Q: The target is the sporulation protein Cse60 from Bacillales: MIQVKEFVDADNSYAENKANEFLAGLREEQVVNICYGSVVKSSRDGAEHQRSSILVVYKTNEGQ

The starting antibody Fv, with each chain numbered sequentially, is: VH: QVQLQQSGPRLVRPSQTLSLTCAISGDSVSRTGNAWSWIRQSPSRGLEWLGRTYYKDSWVNEYAVSVKSRITVNPDTSRNQFTLQLNSVTPEDTALYYCARRDLLELPGAFDYWGQGTLVTVSS VL: QSALTQPASVSGSPGQSITISCTGTSSLDQEYDIVTWYQQHPDKAPKVLLYYDDKRYSGVSSRFSGSKSGNTASLTISGLQAEDQADYHCSSLAGPARYVFGGGTKLTVL

Co-folded model of the target and the binder:
Amino acid sequence: MIQVKEFVDADNSYAENKANEFLAGLREEQVVNICYGSVVKSSRDGAEHQRSSILVVYKTNEGQ
Amino acid sequence: QVQLQQSGPRLVRPSQTLSLTCAISGDSVSRTGNAWSWIRQSPSRGLEWLGRTYYKDSWVNEYAVSVKSRITVNPDTSRNQFTLQLNSVTPEDTALYYCARRDLLELPGAFDYWGQGTLVTVSS
Amino acid sequence: QSALTQPASVSGSPGQSITISCTGTSSLDQEYDIVTWYQQHPDKAPKVLLYYDDKRYSGVSSRFSGSKSGNTASLTISGLQAEDQADYHCSSLAGPARYVFGGGTKLTVL
Repeated sequence: MIQVKEFVDADNSYAENKANEFLAGLREEQVVNICYGSVVKSSRDGAEHQRSSILVVYKTNEGQ
Repeated sequence: QVQLQQSGPRLVRPSQTLSLTCAISGDSVSRTGNAWSWIRQSPSRGLEWLGRTYYKDSWVNEYAVSVKSRITVNPDTSRNQFTLQLNSVTPEDTALYYCARRDLLELPGAFDYWGQGTLVTVSS
Repeated sequence: QSALTQPASVSGSPGQSITISCTGTSSLDQEYDIVTWYQQHPDKAPKVLLYYDDKRYSGVSSRFSGSKSGNTASLTISGLQAEDQADYHCSSLAGPARYVFGGGTKLTVL
């Protein structure tokens, strides 16, 4: 079965670190695609910050 | 259910190698999706993650920067266990050592099964 | 001098609620992600209570709850019981395959 899992940047958290930790648990053949997204968000003081989103598309372990 | 059973010596002399073994029942050391870690606990440092091994298409090892030059974590699929070797120990390596499992897919950031602990003293 | 700061001790009476904090220092390196809480009774290994900041591990009482705001995570224990007397540890993913633990909090039930 194909599933998706999204990892997003937060104030104290990189999407890349979270996604890589999840990918360590998958065999290479289970990874269907990895998609990258980016948005610009304004902080309280008006500064703009880029925030990344990573979507992992993968095959689940059957019968698990 | 998963159980982790530790073994190894409790006293090690400075400059020697500390070696511990963690035997696994109810799961396989080579099952993709799990990581097998060593964590130690001391009054001065609290809990400290040392390193892990796991199987993903091949064996992968990852180590804490603080011990990376001295540590090896090895799987043994035939005995369904994994080992810790920490070289060149000093009294500062005196600690209660645990092995632990992490489910990389379902329980990110959590060590859900732990061994019983082995108190290792490094002393002359 | 852990990267995650917890109070050394907290106390409460049976039936009360208590909260244990876990605070990251300045975080230019994203060290305070995905907080996990453990309970540790004397001479026992730690046992996971909460993961993903606030999700309870299987079999954990709903008296245990978690939250996170900014660089501070909190574990709240409601309806305090004598068996809750233990050490409590927080942990976080601090970069690629790096885990850090707080210094631990001793909870005394009076």

A: All structures and binding effects discussed here are computed predictions rather than measurements.

Q: What does light Y52E do?

A: It is predicted to be helpful, and this variant becomes the working design. The starting antibody has no reliable pose, and the new glutamate in CDR-L2 makes no consistent contact with the target, so the contacts do not explain the gain.

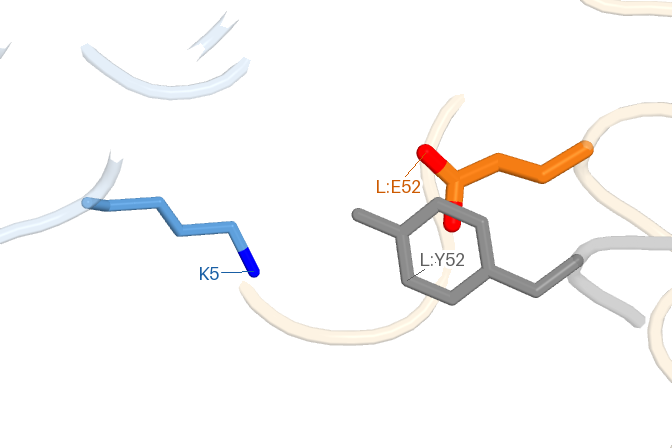
Light Y52E is shown with target K5, the old side chain in gray, the new one in orange and the target in blue. Throughout, dashed lines are the polar contacts of just the one model drawn; some don't hold up in repeat predictions, and the text doesn't count them.

Q: How about light L93I, in CDR-L3?

A: The calculation disfavors it, so leucine stays. Leucine rests against target E21, whereas the isoleucine variant cannot be placed with confidence. Both are hydrophobic, which suggests a problem of shape: isoleucine branches closer to the backbone.

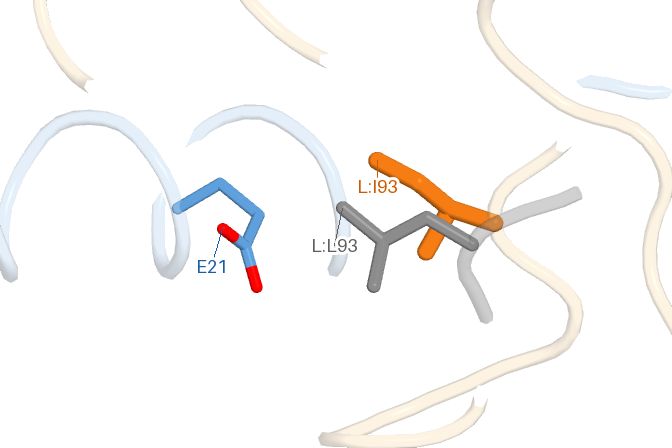
Light L93I appears with target E21.

Q: And heavy R102S, in CDR-H3?

A: It is predicted to be harmless but no better, and is not kept. Arginine lies against target E21 and forms a salt bridge with it, while serine finds no lasting partner. Heavy K56 also loses contact with target L26. This salt bridge appears dispensable.

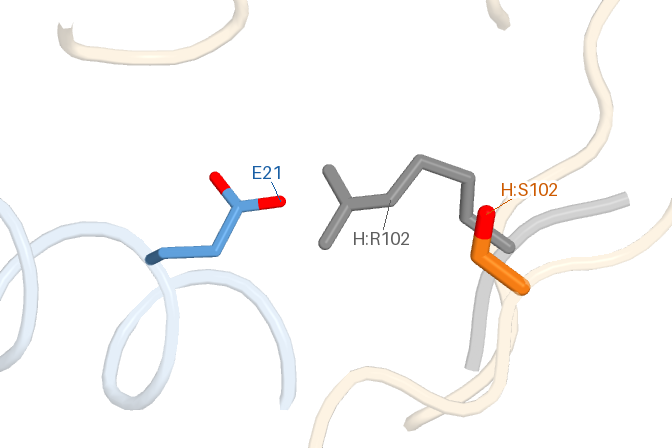
Heavy R102S is drawn with target E21.

Q: What happens with light D33F?

A: That is a large predicted loss. The CDR-L1 aspartate sits against target S13 and hydrogen-bonds to the backbone of target Y14; with phenylalanine, no dependable pose emerges. The ring cannot make that bond and may be too bulky for this target loop.

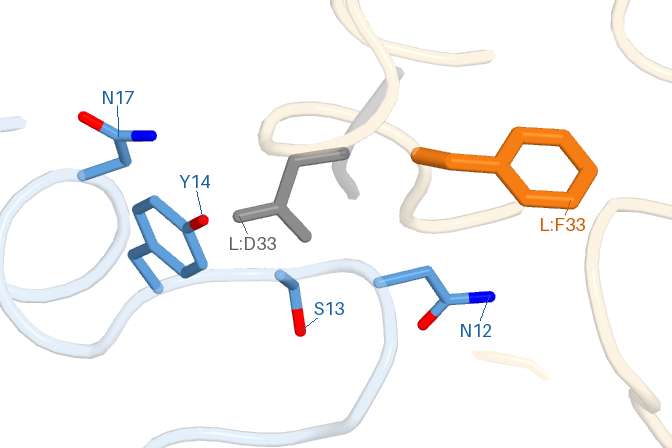
Light D33F is shown with target N12, S13, Y14 and N17.

Q: What about heavy L104N/light Y32Q?

A: The pair is strongly disfavored. Heavy L104 in CDR-H3 covers target A24 and G25, while light Y32 in CDR-L1 only grazes target N12. The variant has no reliable pose. Polar asparagine may be a poor match for those small helix residues, but neither mutation can be blamed alone.

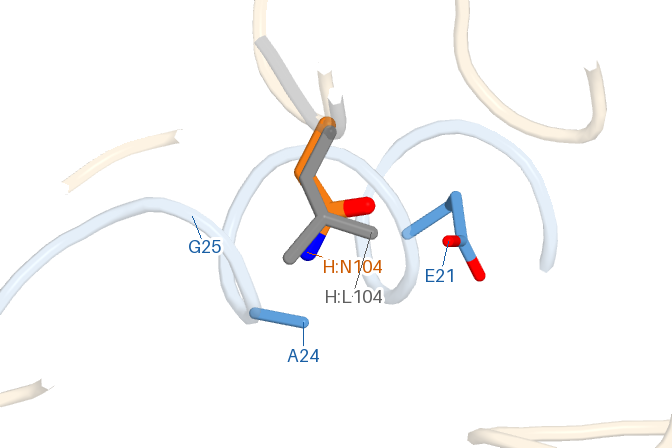
Heavy L104N appears with target E21, A24 and G25.

Q: How does light E31G/I34D fare?

A: It brings a predicted gain, and both CDR-L1 mutations enter the working design. Light E31 has no consistent contact, while glycine brushes target Y14. Light I34 packs against target K18, which aspartate hardly reaches, and heavy K56 loses contact with target L26. These contacts offer no clear reason for the gain, nor do they show which mutation supplies it.

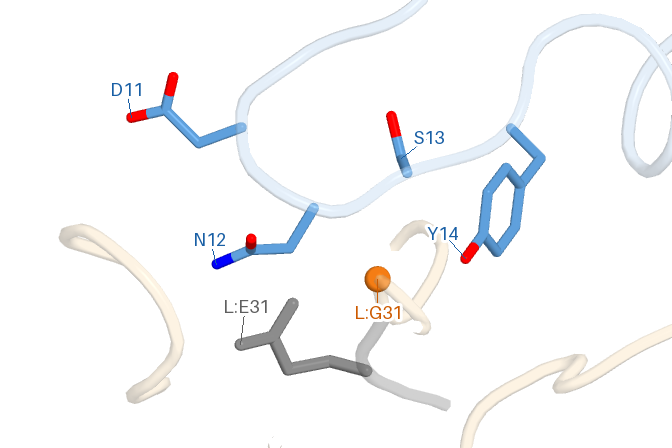
Light E31G is drawn with target D11, N12, S13 and Y14.

Q: What if light G31E puts the glutamate back?

A: That is predicted to be harmful, so glycine stays. Glutamate now packs against target Y14, which glycine only skims, so more contact is not necessarily better. This reversal isolates a benefit of glycine, perhaps from its backbone flexibility or from having less negative charge in an acidic loop.

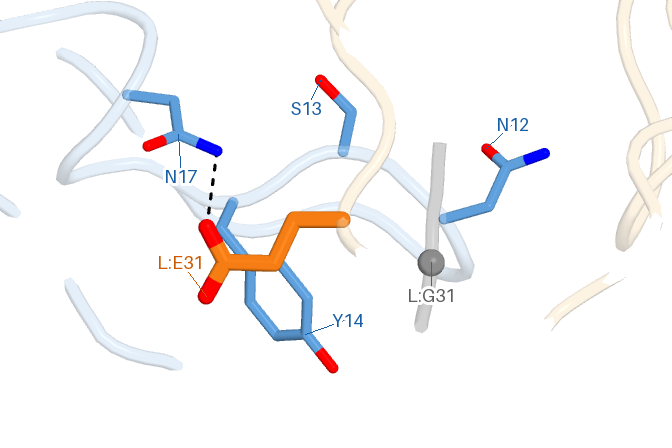
Light G31E is shown with target N12, S13, Y14 and N17.

Q: What does heavy R52E do in CDR-H2?

A: It causes a large predicted loss. Arginine forms a salt bridge with target E21, and with glutamate the complex cannot be modelled confidently. The likely reason is that attraction to this acidic helix residue turns into repulsion.

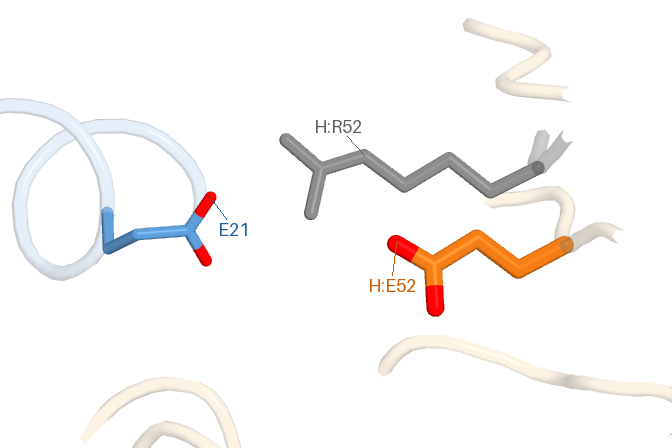
Heavy R52E appears with target E21.

Q: And light L93F?

A: The prediction is essentially unchanged, and leucine is retained. In the current working design, leucine contacts target N17. Phenylalanine reaches both N17 and E21, and light G31 gains a backbone hydrogen bond with target N12, without net benefit. Since a ring is tolerated and isoleucine is not, branching may matter more here than size.

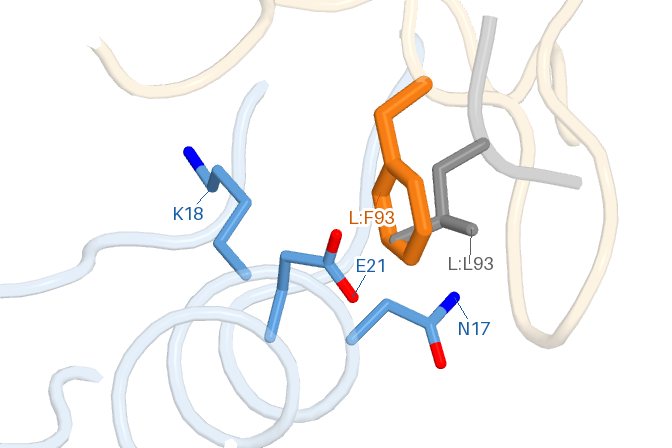
Light L93F is drawn with target N17, K18 and E21.

Q: What comes of heavy D57Q, in CDR-H2?

A: It is disfavored by the calculation. Aspartate lies against target R27 and E28 and hydrogen-bonds to the E28 backbone, despite their like charges. Glutamine still touches E28 but bonds to target E29 instead. Heavy K56 also trades its contact with target A24 and its hydrogen bond to the target L26 backbone for packing against L26. Losing those backbone bonds may outweigh any relief of repulsion.

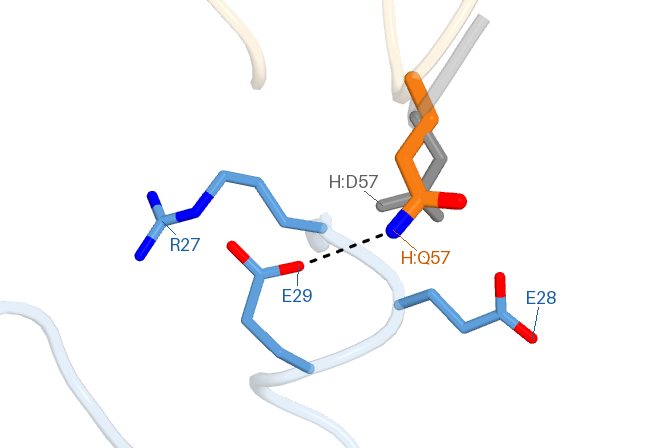
Heavy D57Q is shown with target R27, E28 and E29.

Q: How about heavy Y54F/L104F?

A: Together they are predicted to be neutral, and neither is carried forward. Heavy position 54 in CDR-H2 rests on target A24 with or without its hydroxyl. At heavy 104, phenylalanine keeps leucine's contacts with target A24 and G25 and adds E21. In this pairing, the helix seems to accept a larger hydrophobic group without rewarding it.

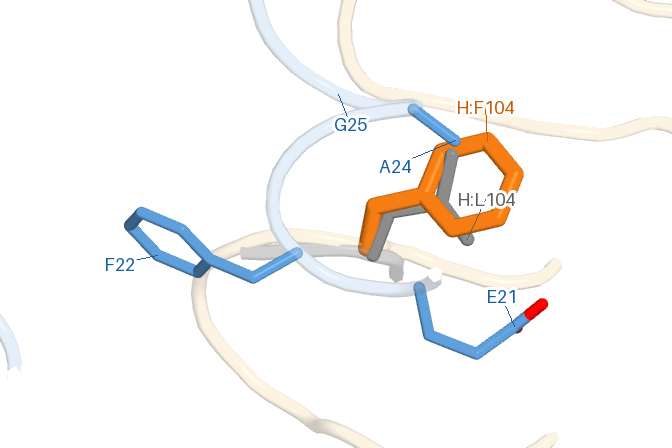
Heavy L104F appears with target E21, F22, A24 and G25.

Q: And heavy Y54L/R102M?

A: This pair is favored and joins the working design. Leucine has only a glancing contact with target A24, where tyrosine packs more fully, and methionine gives up arginine's salt bridge to target E21 without finding a steady partner. The contacts do not account for the gain, and neither mutation can be credited separately. As with heavy R102S, that salt bridge looks unnecessary.

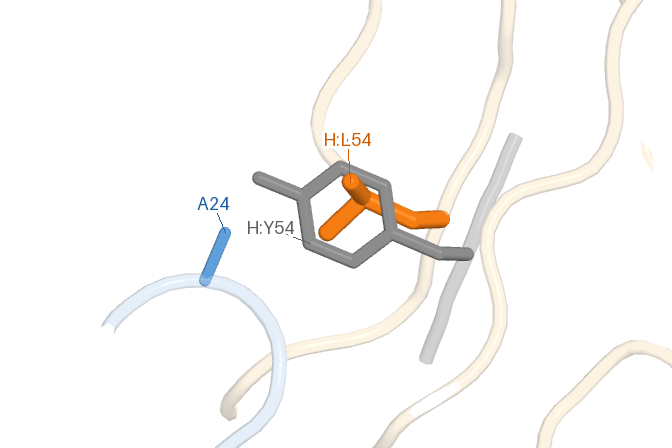
Heavy Y54L is drawn with target A24.

Q: What does heavy G33Y do?

A: It is predicted to be very harmful. This CDR-H1 glycine makes a backbone-to-backbone hydrogen bond with target G25, while the tyrosine variant has no trustworthy pose. Such a close approach of the main chains probably leaves no room for a ring.

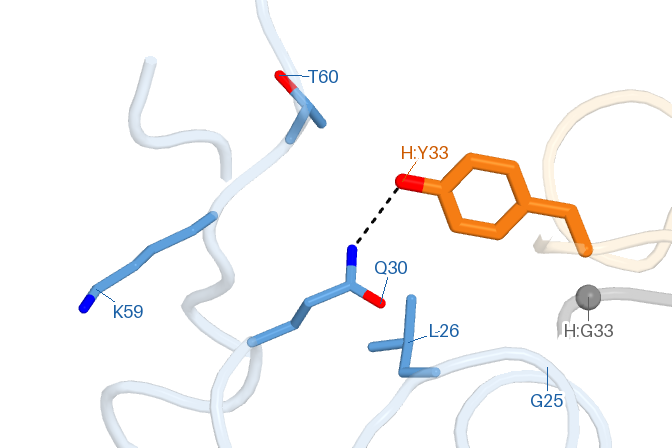
Heavy G33Y is shown with target G25, L26, Q30, K59 and T60.

Q: What about heavy L104F/light G31E?

A: The result is a large predicted loss. Beforehand, heavy L104 covers target A24 and G25, and light G31 lightly touches target N12 and S13; afterward, the antibody's placement is uncertain. The glutamate is a plausible contributor, being disfavored alone, but phenylalanine could also fit differently now that heavy 54 and 102 have changed.

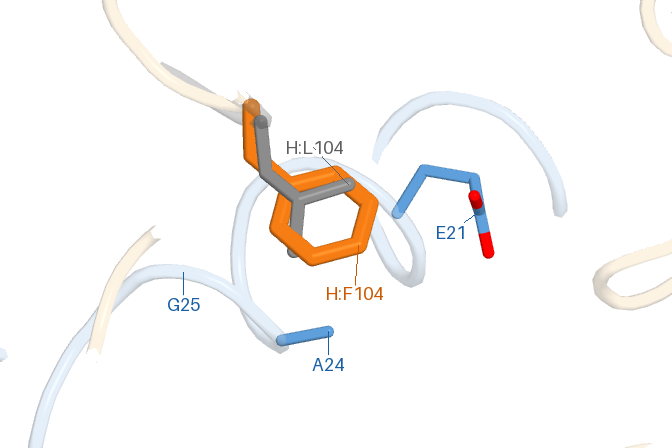
Heavy L104F appears with target E21, A24 and G25.

Q: How does light D34I fare?

A: The calculation favors it, so isoleucine returns to the working design. It packs against target K18, which aspartate only grazes. The backbone of light Q30 also gains a hydrogen bond to target N17, and light D33 gains one to the target Y14 backbone. Lysine's long hydrocarbon stem may suit a nonpolar neighbor here better than an opposite charge. This also suggests that glycine supplies the gain in light E31G/I34D.

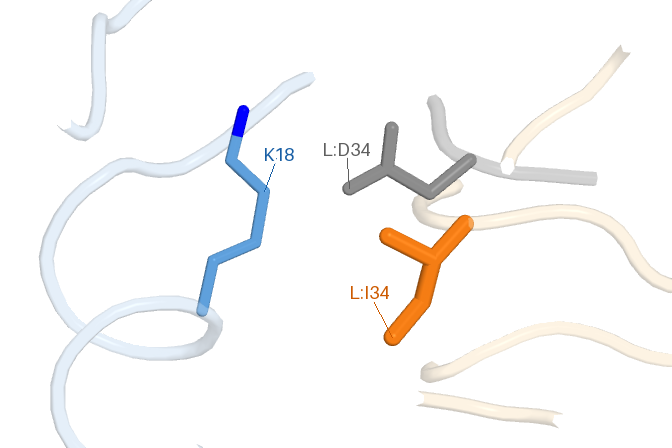
Light D34I is drawn with target K18.

Q: Which design is best overall?

A: The one carrying heavy Y54L/R102M and light E31G/Y52E. It is strongly favored over the start, and its interface is predicted with moderate confidence. Its sequence is: VH: QVQLQQSGPRLVRPSQTLSLTCAISGDSVSRTGNAWSWIRQSPSRGLEWLGRTLYKDSWVNEYAVSVKSRITVNPDTSRNQFTLQLNSVTPEDTALYYCARMDLLELPGAFDYWGQGTLVTVSS VL: QSALTQPASVSGSPGQSITISCTGTSSLDQGYDIVTWYQQHPDKAPKVLLYEDDKRYSGVSSRFSGSKSGNTASLTISGLQAEDQADYHCSSLAGPARYVFGGGTKLTVL

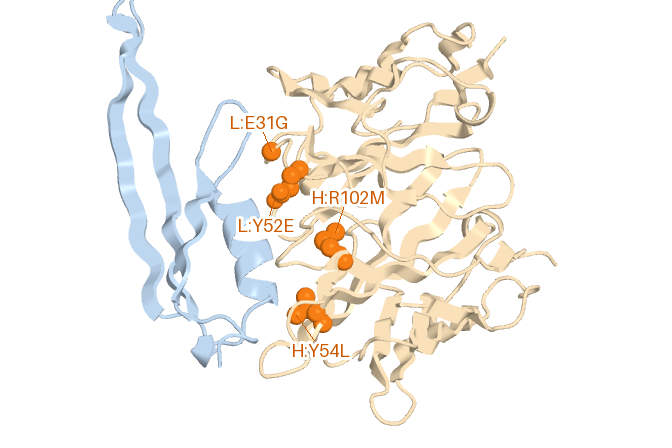
The whole final complex shows the target in pale blue and the antibody in pale orange, with side chains that differ from the start as orange spheres.

Q: What does this target want from a binder?

A: The predictions favor nonpolar cover along the target helix, with polar anchors on and around it. Heavy L104 and L105 lie over target F22, A24, G25 and L26, while glycine at heavy 33 allows a backbone bond to target G25. Target E21 is met by arginine at heavy 52 and a hydrogen bond from light Y99. Isoleucine is preferred at light 34 against target K18, and leucine or phenylalanine suits light 93.

At the flanks, the predictions favor aspartates that bond to the target backbone: heavy D57 at target E28, and light D33 at target Y14, with a further salt bridge to target K18. Glycine at light 31, glutamate at light 52 and the pairing of heavy L54 with M102 are also favored, though they make little direct contact.

The changes to avoid, according to the calculation, are aromatic bulk at heavy 33 or light 33, glutamate at heavy 52 or light 31, isoleucine at light 93 and glutamine at heavy 57. A polar residue at heavy 104 is also suspect, although that evidence comes only from a double mutation.